# Fitting a nanobody to a MerR family regulator

A protein surface that mixes acidic, basic and oily side chains poses an awkward chemical problem. A binder has to cover the oily parts, and any polar group it shuts off from water needs a new partner. Here the surface belongs to a MerR family transcriptional regulator, and the binder is a nanobody with three binding loops, CDR1 to CDR3.

The target sequence: MSKIVVTQATVIGKTRALSAEELAHACDAEVEWVARLVEVGIVPARGRQPAEWRFYSLDLRRAREARRLERDMGAGLDAAALILDLCQEVRQLKARLRALGEPPA

The starting nanobody: EVQLVESGGGLVQPGGSLRLSCAASGFTLHAGWSSWVRQAPGKGLEWIGRIYNAGLTIYNPSLKSLVTISRDNSKNTLYLQMNSLRAEDTATYYCATTVFLDEDEYMDYWGQGTTVTVSS

Co-folded model of the target and the binder:
Amino acid sequence: MSKIVVTQATVIGKTRALSAEELAHACDAEVEWVARLVEVGIVPARGRQPAEWRFYSLDLRRAREARRLERDMGAGLDAAALILDLCQEVRQLKARLRALGEPPA
Amino acid sequence: EVQLVESGGGLVQPGGSLRLSCAASGFTLHAGWSSWVRQAPGKGLEWIGRIYNAGLTIYNPSLKSLVTISRDNSKNTLYLQMNSLRAEDTATYYCATTVFLDEDEYMDYWGQGTTVTVSS
């Protein structure tokens, strides 16, 4: 049984895949930094080799958040990966509460 | 495109141990949340535990002392180690992965399951 909770539909236009170089540039970082994101599990590796990796809009958002955690809070990428996991868990829990029909007070 | 294939199930004697594998294709396993879930015959689904992107694991408290979840990123494979097996651990064991599509949207993918029978 699959459970899909869609609380707000995001309009997704034509999504252009980013290379690792393009993702790094979008985050004001180097390609080596993107490889570290893949290693710690912040973004997936979609491709057999780094030159073939492709990244999409969710990956860009997670990469930008990881960059903010590094720069604003001094978090290492291992800690950033854990923080992003926990934030996503909180998001999923909040979505579950909304689906249960909790009204504003 | 996402595919999860469990293996390693079979017949085991009470008190025995077994390691299940879940091979993933179509995505990087450690960039999604992966879980083990089981279903005993005639029963509902029972959550065993989860491993997050960064490798943190959490377990069903009633099973914590009997199970260990691990992941080999180089093989894109999730593992479930089970020890001190009992007849009540007879079930079909599934791996499941949550792949986030957007901040508010996800998909759960499930394998076909592998059957473990614990019989004296």
């Amino acid at each position: 049984m699959s459970k899909i909770v869609v609380t707000q539909a995001t309009v997704i236009g034509k999504t252009r895949a980013l290379s690792a170089e393009e993702l790094a540039h979008a985050c004001d970082a180097e390609v080596e930094w993107v490889a570290r994101l893949v290693e710690v599990g912040i973004v997936p590796a979609r491709g057999r080799q780094p030159a073939e990796w492709r990244f999409y809009s969710l990956d860009l958002r997670r990469a930008r958040e990881a960059r903010r955690l590094e720069r604003d809070m001094g978090a290492g990428l291992d800690a950033a990966a854990l923080i992003l996991d926990l934030c996503q868990e909180v998001r999923q829990l909040k979505a579950r509460l909304r689906a249960l029909g909790e009204p504003p007070a | 495109e996402v595919q999860l294939v469990e293996s390693g199930g079979g017949l085991v004697q009470p008190g025995g141990s077994l390691r299940l594998s879940c091979a993933a294709s179509g995505f990087t396993l450690h960039a999604g949340w992966s879980s083990w879930v089981r279903q005993a015959p005639g029963k509902g689904l029972e959550w065993i535990g989860r491993i997050y992107n960064a490798g943190l694991t959490i377990y069903n408290p009633s099973l914590k002392s009997l199970v260990t979840i691990s992941r080999d990123n180089s093989k894109n494979t999730l593992y479930l180690q089970m020890n001190s097996l009992r007849a009540e651990d007879t079930a079909t064991y599934y791996c499941a992965t949550t792949v986030f599509l957007d901040e508010d949207e996800y998909m759960d993918y499930w394998g076909q399951g592998t059957t473990v029978t614990v019989s004296s």

All structures and binding changes here are computed, and none is measured in the lab. Each step mutates the template, meaning the best design so far, and is compared with it. Numbering is sequential along each chain, and residues belong to the nanobody unless marked as the target's.

## Around the three loops

How does predicted affinity respond to H30->Y in CDR1 with E105->F in CDR3? The starting design has no reliable placement on the target, so the old contacts are unknown. Predicted affinity falls. The variant cannot be placed either, which leaves the cause open.

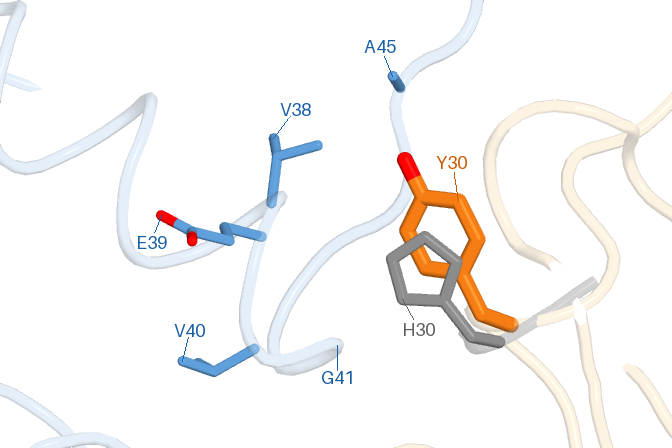
H30->Y, with the old side chain in gray, the new one in orange, and target residues including G41 and A45 in blue. The close-ups each come from a single predicted structure, whose polar contacts are dashed; the text goes by what most predictions agree on, which may be fewer bonds.

Do W33->N in CDR1 and D104->Q in CDR3, also without known contacts, reduce predicted affinity? Yes, they do. An aromatic ring and a negative charge go together, and with the binding geometry still uncertain, neither can be blamed.

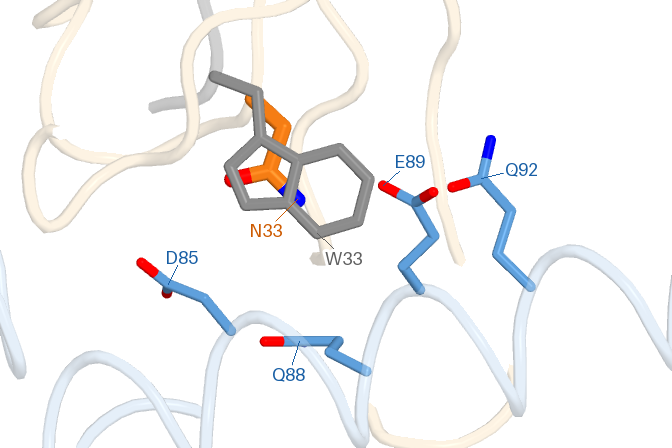
W33->N beside target D85, Q88, E89 and Q92.

Does R50->Y, trading a CDR2 charge of unknown role for a ring, give tighter binding? No, modelled binding is weaker. The charge may be useful, but there is no dependable pose to show how.

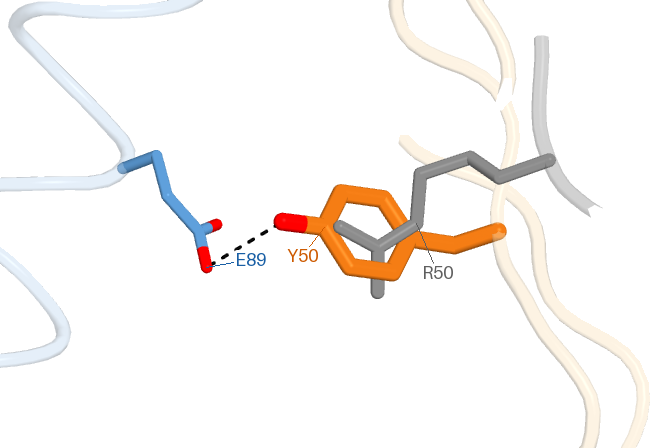
R50->Y beside target E89.

What happens with N53->Q in CDR2 and M107->E in CDR3, whose old contacts are likewise unresolved? Predicted affinity rises, and both mutations enter the template. The nanobody now has a defined pose, with Q53 against target R62 and E107 making no lasting contact. Glutamine's extra reach may help, though an indirect effect of E107 is also possible.

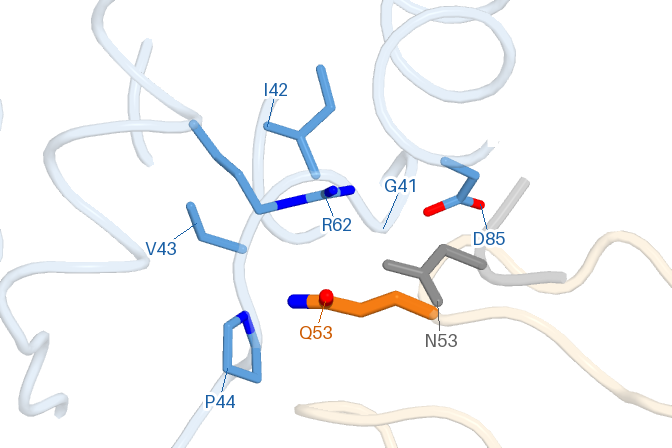
N53->Q among target residues including G41, R62 and D85.

## CDR3 and CDR2 along the target's helices

Y106 in CDR3 lies against target Q92, A95 and R96. Does Y106->Q reduce predicted affinity? No, it stays about the same, and the template is kept. Q106 hydrogen-bonds to target Q92, while the pose moves and two salt bridges break, D108 to target R96 and D104 to target R98. Gains and losses may roughly cancel.

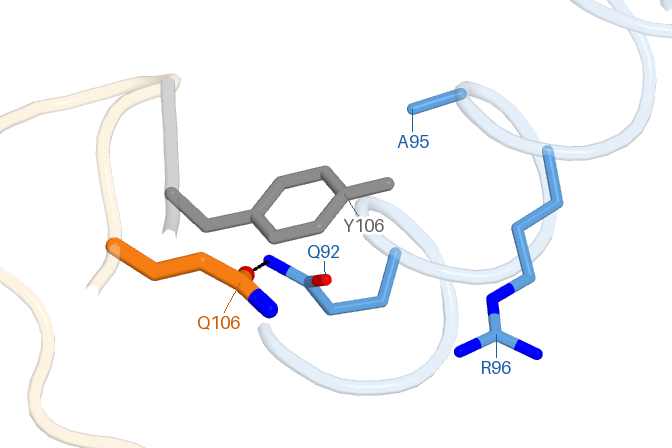
Y106->Q beside target Q92, A95 and R96.

Q53 rests on target R62, while A54 touches target G41 and A81 and hydrogen-bonds through its backbone to target D85. Does Q53->E with A54->R tighten binding? No, predicted binding is far weaker, and the nanobody can no longer be placed reliably. Arginine may be too big for alanine's niche, or glutamate may repel target D85.

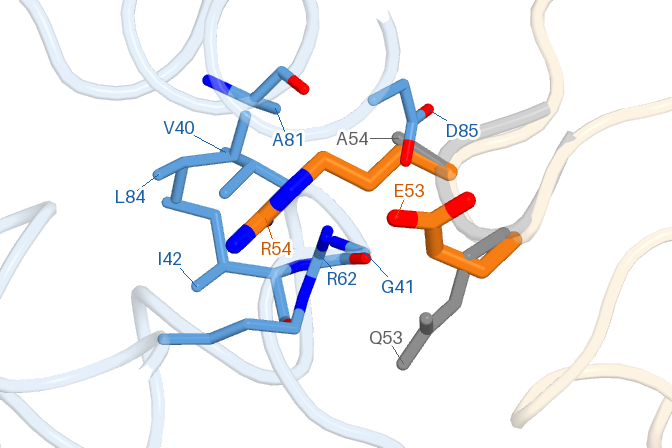
Q53->E and A54->R, laid onto the earlier design's pose, near target G41, R62, A81 and D85.

How does Y106->R, replacing the ring that lies on target Q92, A95 and R96, change predicted affinity? It rises, and R106 joins the template. The arginine only grazes target Q92, and D104 loses its salt bridge to target R98. However, the shifted pose adds hydrogen bonds from W33 to target Q88 and from the G55 and L56 backbones to target D85. The benefit probably comes from this reseating.

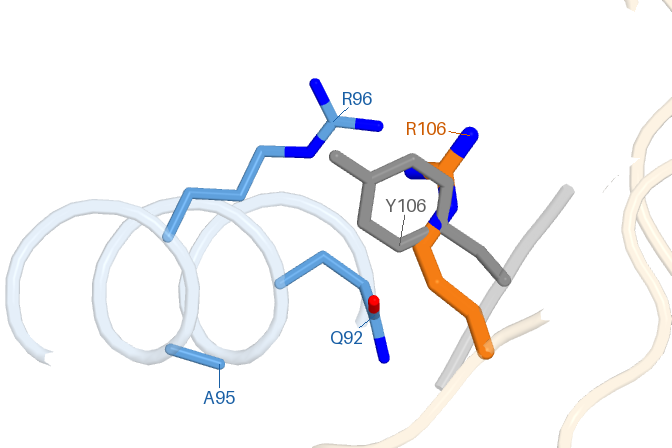
Y106->R beside target Q92, A95 and R96.

L56 in CDR2 covers target L82, D85 and L86, while L101 in CDR3 just brushes target Q8. Do L56->I and L101->W reduce predicted affinity? Yes, they reduce it. I56 keeps only target L82, W101 skims target L58, and the pose moves, breaking the W33, G55 and L56 hydrogen bonds. Isoleucine branches closer to the backbone and may fit less well, but the bulky tryptophan could also be responsible.

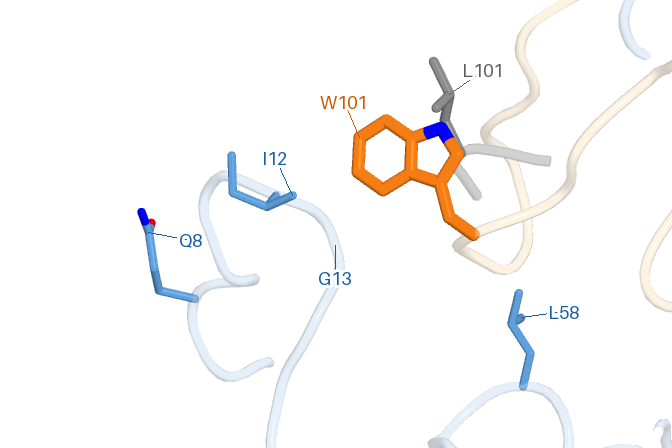
L101->W near target Q8, I12, G13 and L58.

A54 nestles against target G41 and A81. Does A54->G, which removes its methyl group, tighten binding? No, computed binding is much weaker. Glycine keeps the backbone bond to target D85 but loses the packing, and the W33, G55 and L56 hydrogen bonds go as the nanobody shifts. The methyl probably fills a small hollow and steadies the loop.

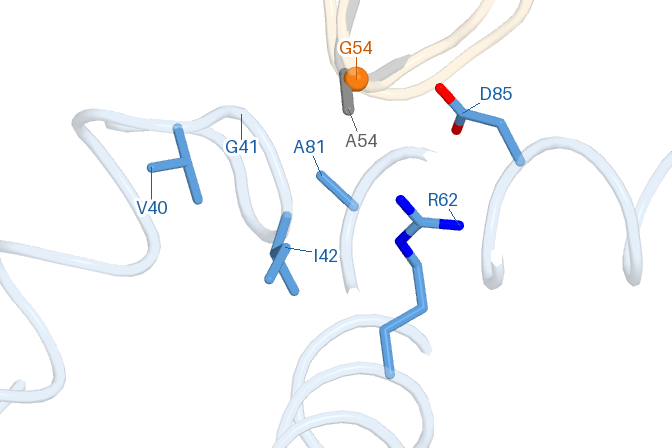
A54->G among target residues including G41, A81 and D85.

## CDR1 at the target's loop, CDR2 at its leucines

H30 leans on target P44 and hydrogen-bonds to the backbone of target A45. What does H30->V do to predicted affinity? It falls sharply. Valine still meets target P44, but its side chain cannot hydrogen-bond. The pose changes, costing the W33 and G55 bonds and A54's contact with target G41. A branched, oily residue here may tip the nanobody out of position.

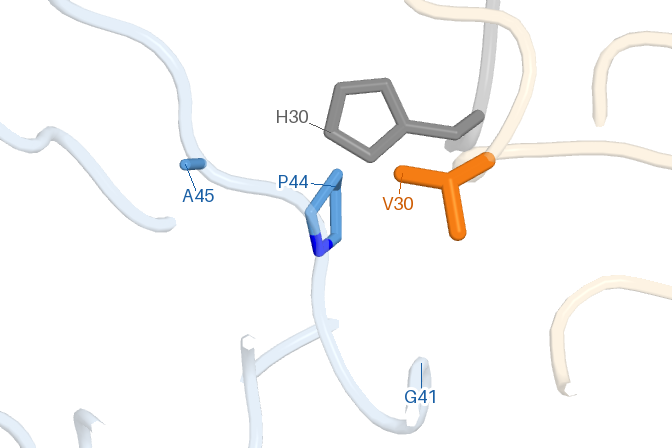
H30->V beside target G41, P44 and A45.

A31 also touches target P44, and Q53 lies on target R62. Do A31->N and Q53->H reduce predicted affinity? Yes, greatly. N31 stays on target P44, while H53 hydrogen-bonds to target D85 through both side chain and backbone. The nanobody moves, losing the H30 and W33 hydrogen bonds and A54's contact with target G41. The new bonds seem not to repay those losses, though either mutation could drive the shift.

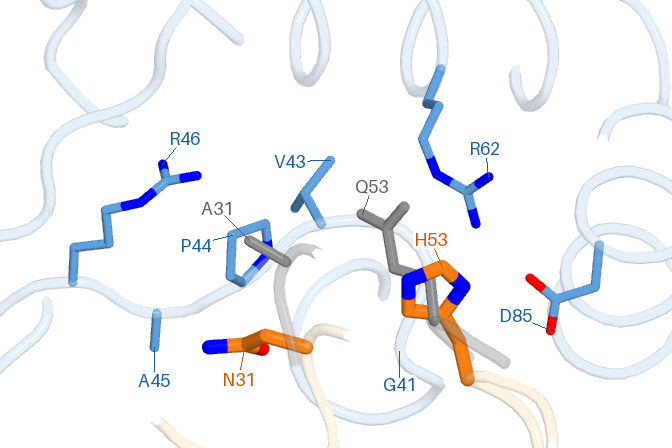
Q53->H and A31->N near target residues including P44, R62 and D85.

L56 spans target L82, D85 and L86, whereas E105 has no consistent partner. Does L56->Y with E105->K give tighter binding? No, predicted binding is essentially unchanged, and neither is kept. Y56 contacts only target L82, and K105 stays free. In the altered pose, Q53 trades target R62 for a backbone bond to target D85, W33 loses its hydrogen bond, and A54 leaves target G41. These contacts do not readily explain the tie.

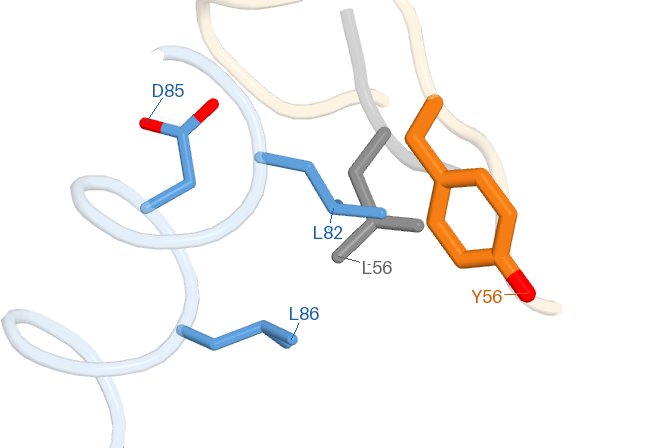
L56->Y beside target L82, D85 and L86.

How does predicted affinity respond to L56->N alone, on that same patch? It drops steeply. Asparagine hardly reaches target L82, and the pose slips, breaking the H30 and W33 hydrogen bonds and parting Q53 from target R62. A polar amide is probably a poor match for two target leucines.

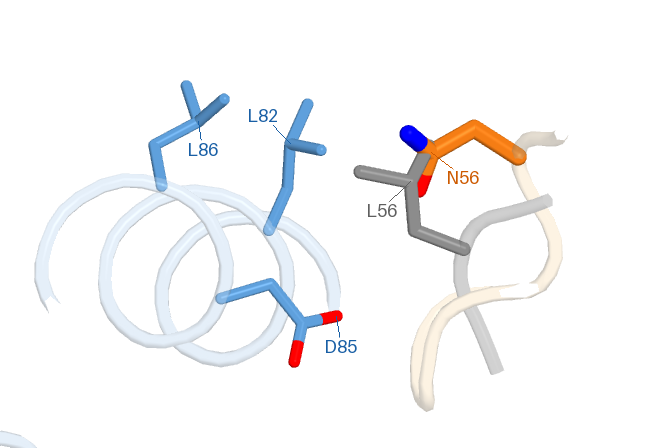
L56->N beside target L82, D85 and L86.

Does H30->S, removing the ring that contacts target P44 and bonds to target A45, reduce predicted affinity? No, it raises it, and S30 is carried forward. Serine makes only glancing contact with target P44, so the lost hydrogen bond appears dispensable. The contacts offer no clear reason for the gain, but a small polar residue may be easier to accommodate than histidine, valine or tyrosine.

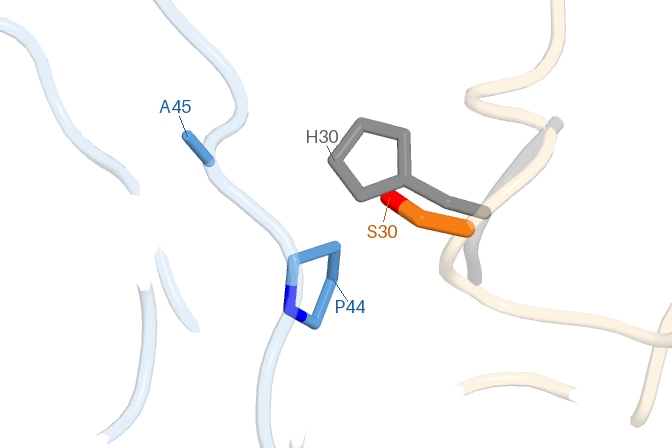
H30->S beside target P44 and A45.

## Around target D85, Q88 and E89

Q53 now touches target R62 and hydrogen-bonds to target Q88, while A54 still sits on target G41 and A81. Does Q53->R with A54->G tighten binding? No, modelled binding is far weaker. R53 keeps glutamine's contacts and adds a salt bridge and backbone bond to target D85, but brings positive charge close to target R62. G54 retains only its backbone bond, W33 loses its hydrogen bond, and L56 lifts off target D85. Repulsion may contribute, although A54->G was already costly alone.

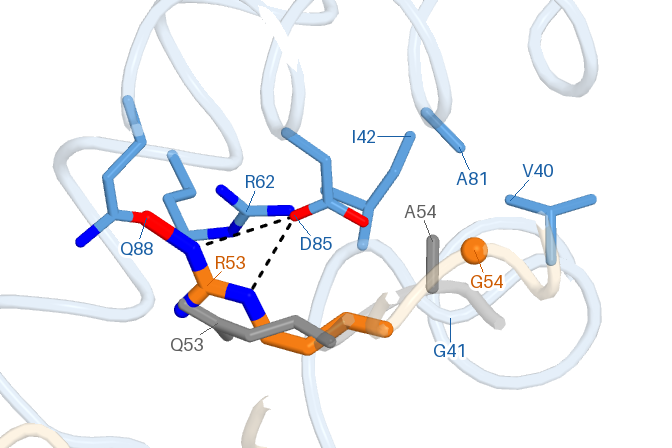
Q53->R and A54->G near target G41, R62, A81, D85 and Q88.

R50 forms a salt bridge with target E89, and Y52 hydrogen-bonds to that glutamate while lying across it and target D85. What follows from R50->D with Y52->R? Predicted affinity plunges, and no trustworthy pose remains. The likely reason is that target E89 loses two partners and may face an acid instead.

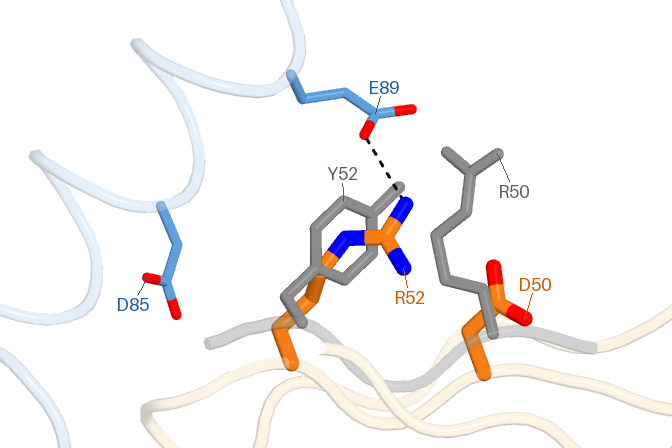
Y52->R and R50->D beside target D85 and E89.

Does R50->H, changing only the salt-bridge partner of target E89, reduce predicted affinity? Yes, it does. Histidine makes no stable target contact, and Q53 loses its bond to target Q88. Shorter and mostly uncharged, histidine probably cannot stand in for arginine, a reading that also fits the tyrosine and aspartate variants.

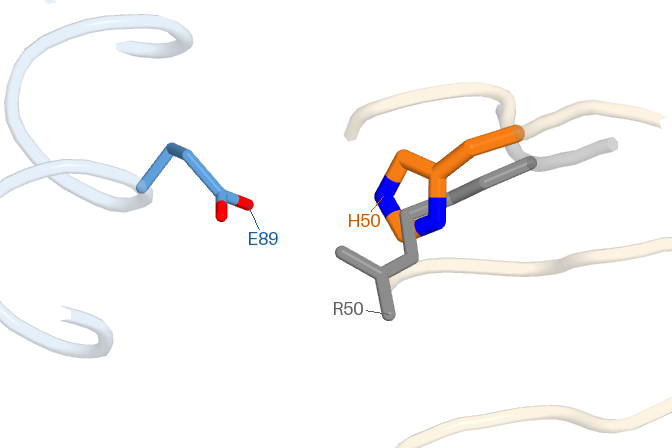
R50->H beside target E89.

W33 hydrogen-bonds to target Q88 and spreads over target Q88, E89 and Q92, while L56 covers target L82, D85 and L86. Does W33->Y with L56->A tighten binding? No, predicted binding is weaker. Y33 touches and bonds to target Q92 alone, and A56 leaves both leucines, resting on target D85 with a backbone bond. The shifted pose adds packing for Y52 and I58, but costs F100 and E103 their contacts with target Q92 and puts R50 near the like-charged target R96. Both smaller side chains may cover too little surface.

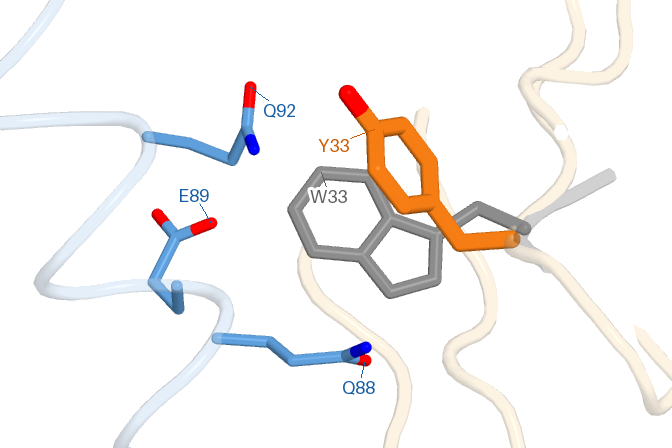
W33->Y beside target Q88, E89 and Q92.

With Q53 against target R62 and Q88, and L56 on the leucine patch, how do Q53->R and L56->G affect predicted affinity? It falls a long way. R53 again forms a salt bridge with target D85 while sitting close to the positive target R62, and G56 scarcely meets target L82. As the pose moves, W33 and A54 lose their hydrogen bonds and A54 leaves target G41. Lost hydrophobic cover and charge repulsion are both plausible causes.

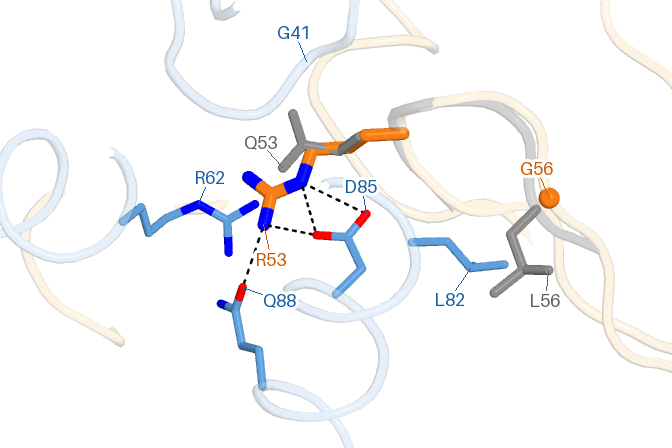
Q53->R and L56->G, with the old binder laid onto the new pose, near target R62, L82, D85 and Q88.

## What this surface wants

The best design overall carries H30->S, N53->Q, Y106->R and M107->E. It has a confidently modelled interface and is predicted to bind far better than the start.

Its sequence: EVQLVESGGGLVQPGGSLRLSCAASGFTLSAGWSSWVRQAPGKGLEWIGRIYQAGLTIYNPSLKSLVTISRDNSKNTLYLQMNSLRAEDTATYYCATTVFLDEDEREDYWGQGTTVTVSS

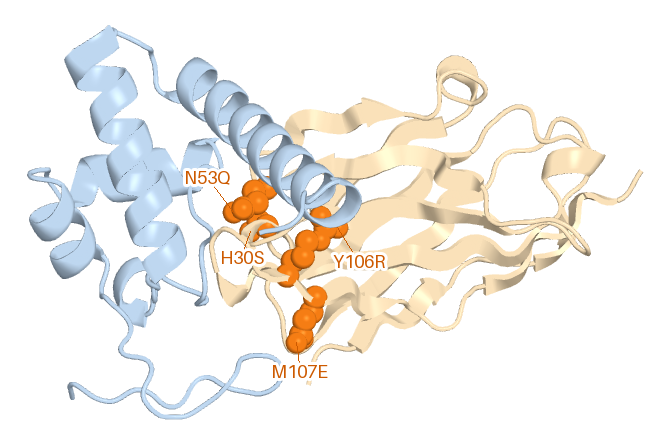
The whole final complex, with the target in pale blue, the nanobody in pale orange, and side chains that differ from the start as orange spheres.

The predictions favor an interface built around CDR2. They favor a long, positive side chain at 50 to reach target E89, and alanine's single methyl at 54 against target G41 and A81. Position 56 appears to need a sizeable hydrophobic group for target L82 and L86: leucine serves, and tyrosine is tolerated in one paired change. Aromatic, hydrogen-bonding W33 and Y52 cover the target helix from D85 to Q92, and neutral Q53 reaches target R62 and Q88, though these three are only ever changed alongside other residues.

At the edges, the predictions favor a small polar serine at 30 and arginine at 106, which finally hydrogen-bonds to target Q92 despite lying near target R96. Elsewhere in CDR3, F100 rests on target Q88 and Q92, D102 pairs with target R61, and E103 pairs with target R61 and R91. No step tests those three positions.

The predictions disfavor glycine at 54, asparagine at 56, valine at 30 and loss of the charge at 50. Less certainly, they disfavor charged residues at 53 and very small ones at 56. They also argue for judging a mutation across the whole interface, since an attractive new bond can come with a shift that breaks others.